# Design review: a minibinder against a CENP-V/GFA domain

The starting design was a 66-residue, three-helix minibinder set against a CENP-V/GFA domain-containing protein from Dikarya. Every structure and effect described here was predicted, and none rests on a binding measurement.

Target sequence: MASSVTAASTADRSKPFIPLAGLATDGWSNENEATATCFCGAVQMAFPLKAPGYVGSFICNCYDCHKITASMFASNFITLESHTRYIRGKDNITIFKQDKTMFRHGNSMANHFCKSCGTLLYRVGSAWPGQYIMRIGTVDDFNLHDTVLKPQQELFIKDRVSWLHGMDGEKGVQQLQRMVD

Starting design: NHMTDEEKSKAFMWIFSVVMVDSDEMSKEEIEAAVAKAKSLIDQVEDEDMKEVMKSSLNFLKQLLQ

In silico complex, binder last:
């Protein structure tokens, strides 16, 4: 077995790196698209890596994100629905729609899970029609986590747990409590 | 007139994030300013699919004025 971080540090980051994570091994990426796959492999989607279909990425520290991820933040990226497709498993999606969110303006969020393994694949918000809010951690090429999908914004930093530093010190990352004023 | 991919991403993410982060706390004047800025950014985007999705987010901001 590898006994040090040195083995991981020698990987060629310019090529797809698709480790066994979860139960499926058939993910892929190229210059234009990449796959996202649920833990059990029943649902797989392809999404664009470039504009216009790829929009951007962010992490969110809000309280809803603590609960829905069962973790301390959500790592997300946004694609256009029109440029994102199922490779398989559309009929294996279950939706939990919530009418109460952190927003007071009547927004809803439709959370799309694999019904077999519970992986959250993407959310659709009524305030953002035509956009998939996808999860960085479902992306099969792990090199993309550090490159194309590196978050550009960190949202709701007021709700961040005190023992994580988020994206403090990362160049080119906007950290927000308010966008206006 | 022509936006780079990075500029389009920044414009889109601004509209997305304003709705997510600020919409509960914006005054009428702030919403009006956000609508005006969103319109300007959308006019600069040449891709019709991206433009249509951005217009949907603009419509949400306009609804906050009702």
């Amino acid at each position: 077995m590898a006994s040090s971080v040195t083995a991981a540090s020698t990987a060629d980051r310019s090529k797809p790196f698709i480790p066994l994570a979860g139960l499926a091994t058939d993910g892929w990426s190229n210059e234009n698209e990449a796959t996202a796959t649920c833990f059990c492999g029943a649902v797989q989607m392809a999404f664009p890596l470039k504009a216009p279909g790829y929009v951007g990425s962010f992490i969110c520290n809000c309280y809803d994100c603590h609960k829905i991820t069962a973790s301390m933040f959500a790592s997300n990226f946004i694609t256009l629905e029109s440029h994102t497709r199922y490779i398989r498993g559309k009929d294996n999606i279950t939706i939990f729609k919530q009418d109460k969110t952190m927003f007071r303006h009547g927004n809803s969020m439709a959370n799309h899970f694999c019904k077999s393994c519970g992986t959250l694949l993407y959310r659709v918000g009524s305030a953002w029609p035509g956009q998939y809010i996808m999860r960085i951690g479902t992306v099969d090429d792990f090199n993309l986590h550090d490159t194309v999908l590196k978050p550009q914004q960190e949202l709701f930093i007021k709700d961040r747990v005190s023992w994580l530093h988020g994206m403090d010190g990362e160049k080119g990352v906007q950290q927000l409590q308010r966008m206006v004023d | 007139n022509h936006m780079t991919d990075e500029e389009k991403s920044k414009a889109f993410m601004w509209i997305f994030s304003v709705v997510m982060v600020d919409s509960d706390e914006m005054s009428k004047e702030e919403i009006e300013a956000a609508v005006a800025k969103a319109k300007s950014l959308i006019d600069q985007v040449e891709d019709e699919d991206m433009k249509e999705v951005m217009k949907s987010s603009l419509n949400f901001l306009k609804q906050l004025l009702q």

Helix 1 supplied most of the interface. Its F12, M13, F16 and M20 lay across a hydrophobic surface that included target V55, F58, I78, L80 and I133 in the strands and W128 in a loop. Binder W14, S17, V18 and D22 gathered around M179 in the target's C-terminal tail, while binder E25 and E30 formed salt bridges with target R178. Helix 3 ran past target H83, L80 and Q131 toward the loops bearing A127 and H105.

Each mutant was compared with the parent sequence, meaning the best design at that point, and a mutation was carried forward only if it improved on that sequence.

## Helix 3 along the target's loops and strands

F60Q, in helix 3, was predicted to be deleterious. The phenylalanine had rested against target H105, N107 and A127, whereas glutamine reached only A127. Helix 1 changed too: W14 and V18 lost target M179, which M20 picked up, and S17 lost its hydrogen bond to target Q153. A flexible amide was probably a poor substitute for a broad ring against these loops.

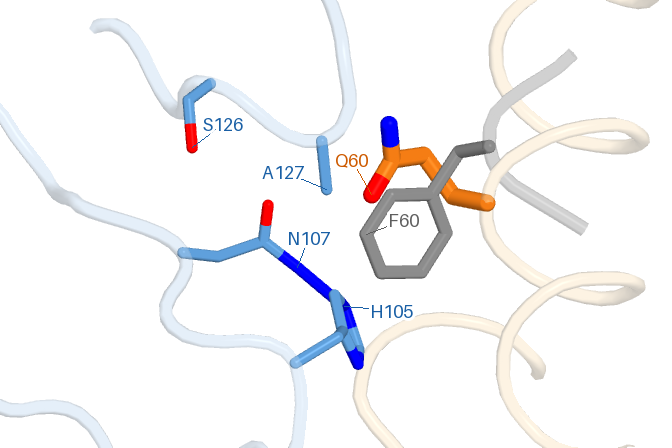
F60Q beside target H105, N107, S126 and A127, with the old side chain in gray, the new one in orange and target residues in blue. In every panel, a dashed line is a polar contact in that particular model; the text goes by what most predictions agree on, which may be fewer bonds.

With F60A, predicted affinity fell sharply. Alanine also kept only target A127. Binder L64 shifted from target H105 to R104, W14 lost target M179, and D22 lost its hydrogen bond to the backbone of target V180. Both replacements disturbed distant contacts, suggesting that the ring helped seat the binder as a whole.

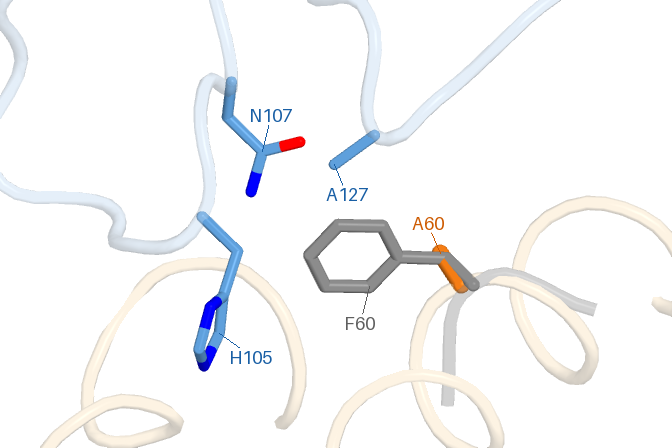
F60A with target H105, N107 and A127.

V53A, earlier in helix 3, was predicted to be beneficial. Valine had touched target L80 and Q131. Alanine gave up L80 but stayed against Q131 and added a hydrogen bond to it through its own backbone. The smaller side chain may have allowed a closer approach, and alanine generally suits a helix better than valine does. V53A became part of the parent sequence.

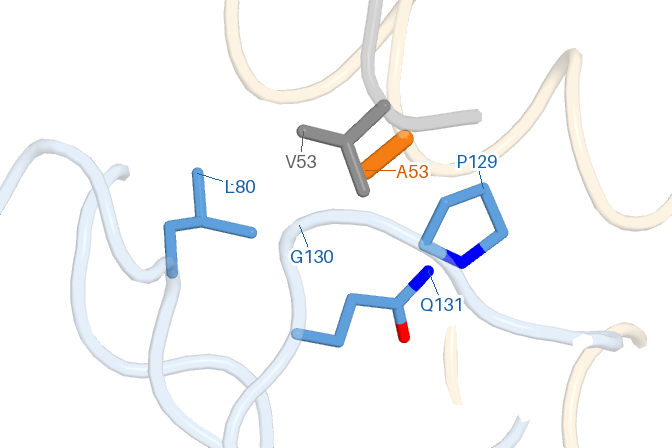
V53A near target L80, P129, G130 and Q131.

## Helix 1, the following loop and the target's tail

The W14I mutant, altered in helix 1, was predicted to bind far worse. Tryptophan had lain against target M179, but with isoleucine the binder could not be placed reliably on the target, so no new contacts could be read. Aromatic rings pair well with methionine, and a short, branched side chain plausibly failed to supply that surface.

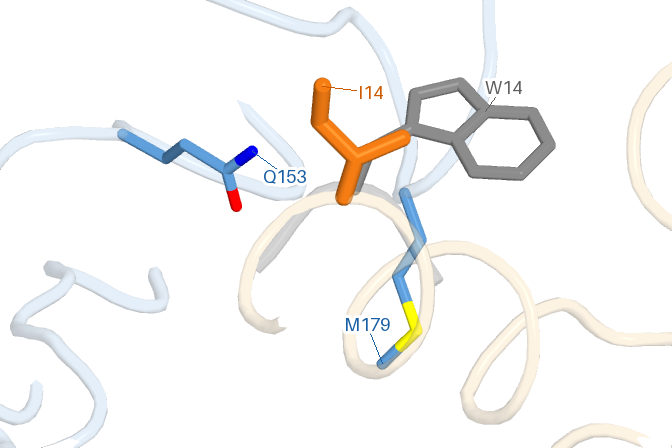
W14I with target Q153 and M179.

Predicted affinity fell with S23E, at the end of helix 1. In the parent sequence, serine only grazed target F103, and glutamate found no lasting partner. Nearby, binder S17 traded its hydrogen bond to target Q153 for one to the M179 backbone, and binder V18 moved from target M179 to V180. The larger, charged residue may have shifted the helix without contributing anything itself.

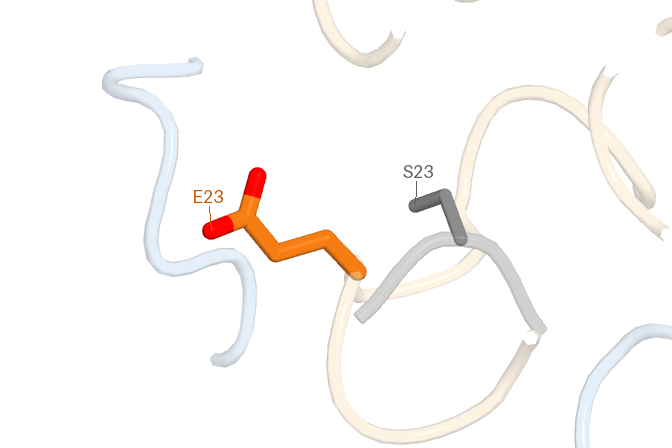
S23E, with the old binder laid onto the new pose and no target residue near enough to draw.

E25D, in the loop after helix 1, was predicted to be advantageous. Glutamate had made a salt bridge and a backbone hydrogen bond with target R178, whereas aspartate merely brushed target R104 and R178. Binder D22 gained packing against target V180, and binder E30 came near the like charge of target D181. These contacts do not readily explain the improvement. E25D joined V53A in the parent sequence.

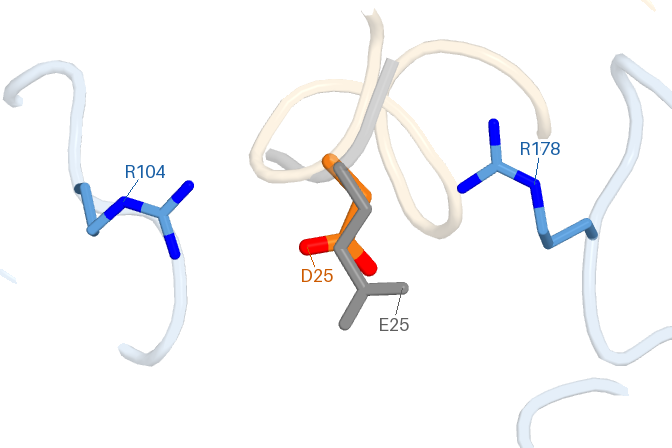
E25D near target R104 and R178.

V18L, in helix 1, was predicted to be highly damaging. Valine had sat against target M179, while leucine held no consistent contact with the target. Binder S17 lost target L155 and M179, and binder V21 also lost L155. New contacts from binder M26 to target M179 and from binder F60 to target H105 did not compensate. Since both side chains are hydrophobic, the likely problem was leucine's size or shape.

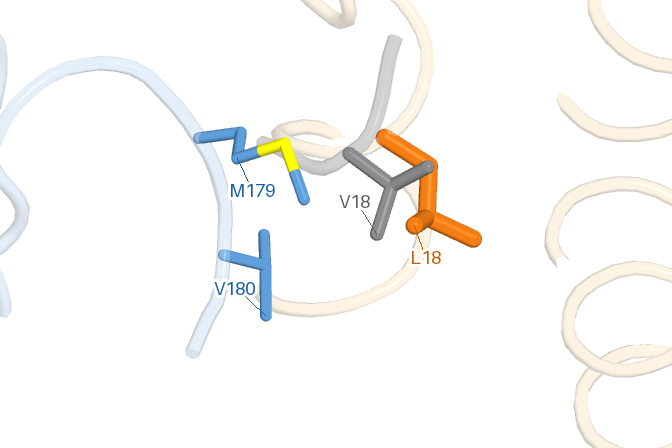
V18L beside target M179 and V180.

W14I, tried on the parent sequence now carrying V53A/E25D, again caused a steep fall in predicted affinity. The tryptophan's contact with target M179 once more gave way to a complex with no dependable arrangement. The apparent need for the large ring therefore held with either acidic residue at binder position 25.

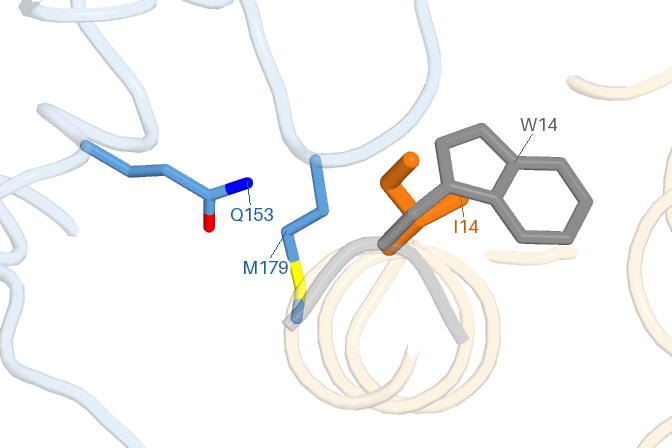
W14I shown alongside target Q153 and M179.

## The C-terminal end of helix 3

F60K was predicted to be strongly deleterious. In this parent sequence, phenylalanine contacted only target A127. Lysine kept that contact and added a hydrogen bond to target N107, and binder D24 gained a salt bridge with target R104. However, binder D22 lost its packing against target R178 and M179 and its hydrogen bond to the M179 backbone. As with glutamine and alanine, removing the ring cost contacts at the tail, and new polar interactions apparently could not make up for it.

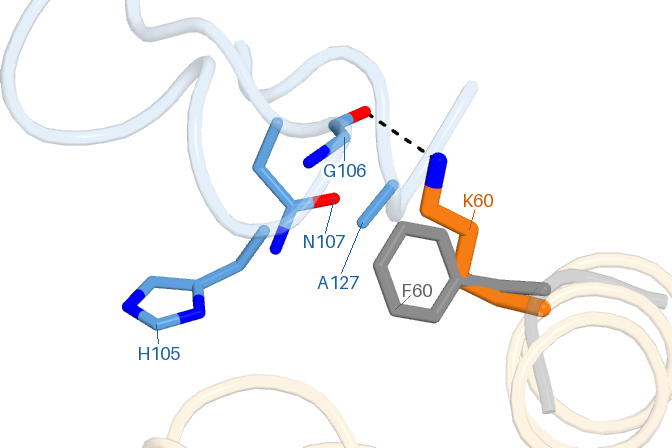
F60K with target H105, G106, N107 and A127.

Q63K was predicted to be neutral and was not kept. Neither glutamine nor lysine engaged the target in a sustained way, so the added positive charge presumably had little to attract or repel.

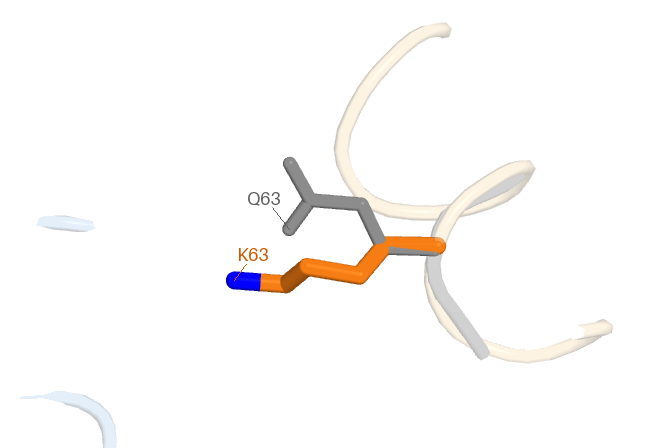
Q63K, with no target residue close enough to be shown.

## The binding face of helix 1 and the adjoining loop

M20V, in helix 1, was predicted to be tolerated, with no clear gain. Methionine had reached target F58, F103 and W128, while valine kept W128 and met F156. Binder S56 gained packing with target W128 and a hydrogen bond to Q131. In exchange, binder F12 lost target L80, and binder F16 lost target I133 and its backbone hydrogen bond to W128. The smaller hydrophobic residue seemed to permit a different but comparable fit, and M20 was retained.

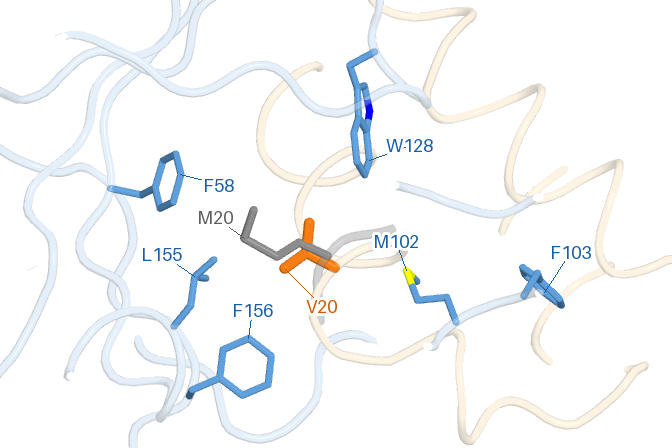
M20V among target F58, F103, W128 and F156.

D25N left predicted affinity about where it was. Aspartate had only skimmed target R104 and R178. Asparagine made a backbone hydrogen bond to R178, and binder D22 gained a salt bridge with the same arginine, while binder S17 lost target L155. A negative charge thus seemed unnecessary at this loop position, where the shorter length shared by aspartate and asparagine may have mattered more. The parent sequence kept D25.

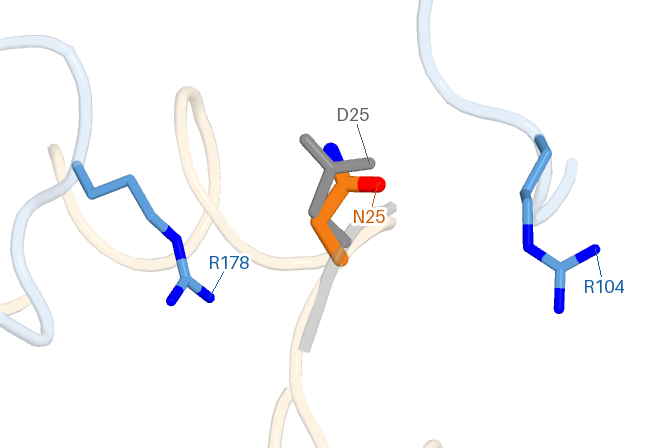
D25N beside target R104 and R178.

The F12N mutant was predicted to bind much worse. From helix 1, phenylalanine had spanned target V55, L80 and Q131, but asparagine touched only V55. Binder S9 also lost its hydrogen bond to target Q152. A small polar amide probably covered too little of this largely nonpolar strand surface and was costly to remove from water.

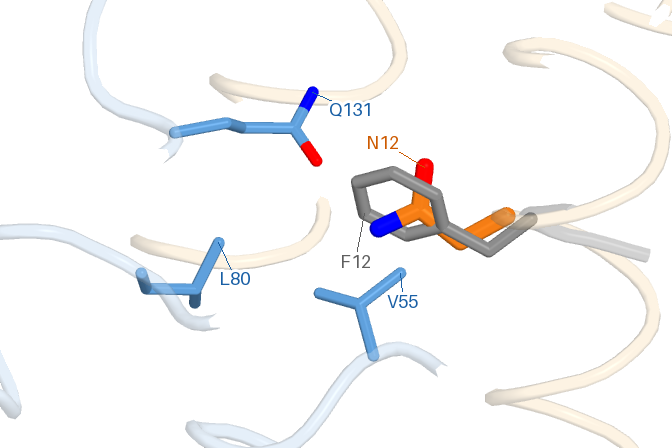
F12N with target V55, L80 and Q131.

Predicted affinity fell steeply with F16L, one helical turn further along. The ring had nestled among target F58, I78, W128 and I133, and the residue's backbone had made a hydrogen bond to W128. Leucine retained only the packing against W128. Binder M13 moved off target I78 and onto V55 and S57, and binder F12 lost target L80. Hydrophobicity alone appeared insufficient at a site suited to the reach and flat face of an aromatic ring.

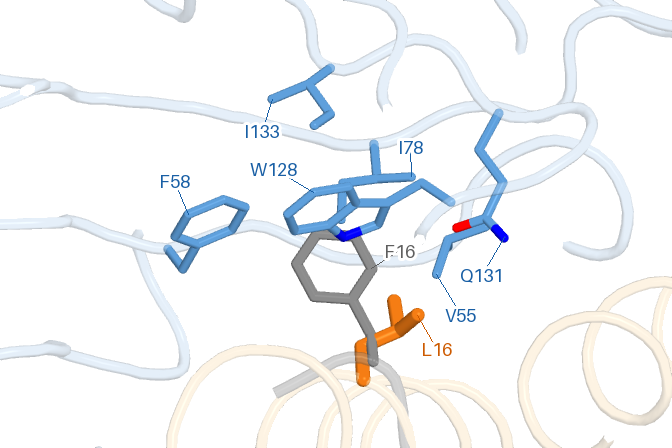
F16L among target F58, I78, W128 and I133.

M20Q was predicted to be severely damaging. Of methionine's partners, target F58, F103 and W128, glutamine held only the last. Binder S17 lost its hydrogen bond to target Q153, and binder V18 and V21 lost target M179 and L155, respectively. Glutamine is close to methionine in length, and the shorter valine had been tolerated, so polarity in these aromatic surroundings was the likelier cause.

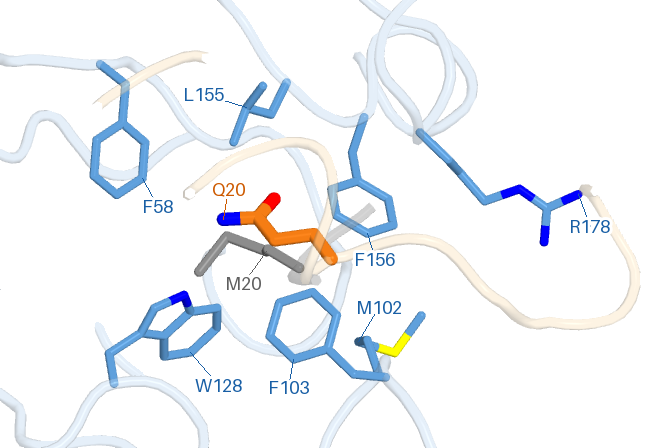
M20Q with target F58, F103, W128, L155 and F156.

S17I was predicted to be neutral. Serine had formed a hydrogen bond with target Q153 and touched L155 and M179. Isoleucine packed against all of these residues without the hydrogen bond. Binder M13 exchanged target Q153 for V55, and binder D25 gained a salt bridge with target R178. Added nonpolar contact may have offset the lost polar one, and the mutation was not carried forward.

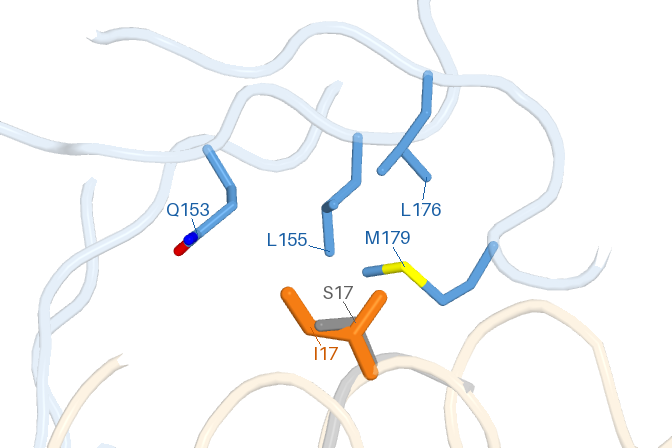
S17I near target Q153, L155, L176 and M179.

## The interface as a whole

The best design was V53A/E25D. It was predicted to bind far better than the starting design, and its interface was modelled with confidence.

Final design: NHMTDEEKSKAFMWIFSVVMVDSDDMSKEEIEAAVAKAKSLIDQVEDEDMKEAMKSSLNFLKQLLQ

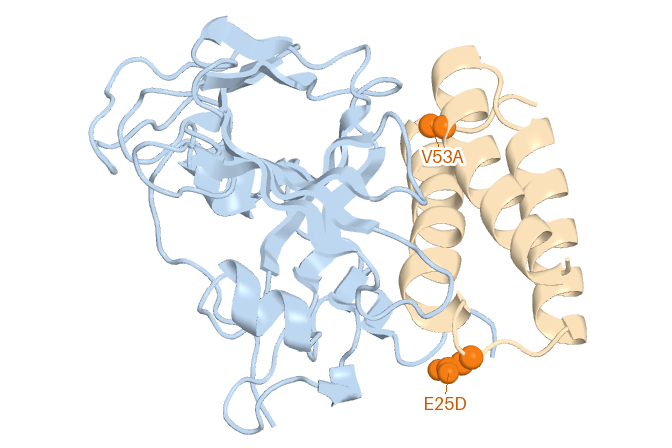
The whole final complex, with the target in pale blue, the binder in pale orange and the side chains changed by V53A/E25D as orange spheres.

The predictions favored a binder whose first helix covered the target's hydrophobic strands and W128, with phenylalanine at binder positions 12 and 16 and a nonpolar residue, methionine or valine, at 20. At target M179 they favored the binder's large W14 ring and compact V18, with D22 hydrogen bonding to the tail's backbone, although D22 itself was never varied. On helix 3 they favored a small alanine at 53 and phenylalanine at 60, which mattered more than its sparse direct contact suggested. Binder position 25 did best with a short polar residue, 17 accepted serine or isoleucine, and 63 accepted glutamine or lysine.

The binder changes to avoid, by the same predictions, were polar residues at 12 or 20, aliphatic replacements for the rings at 14 and 16, loss of the ring at 60, extra bulk at 18 and glutamate at 23.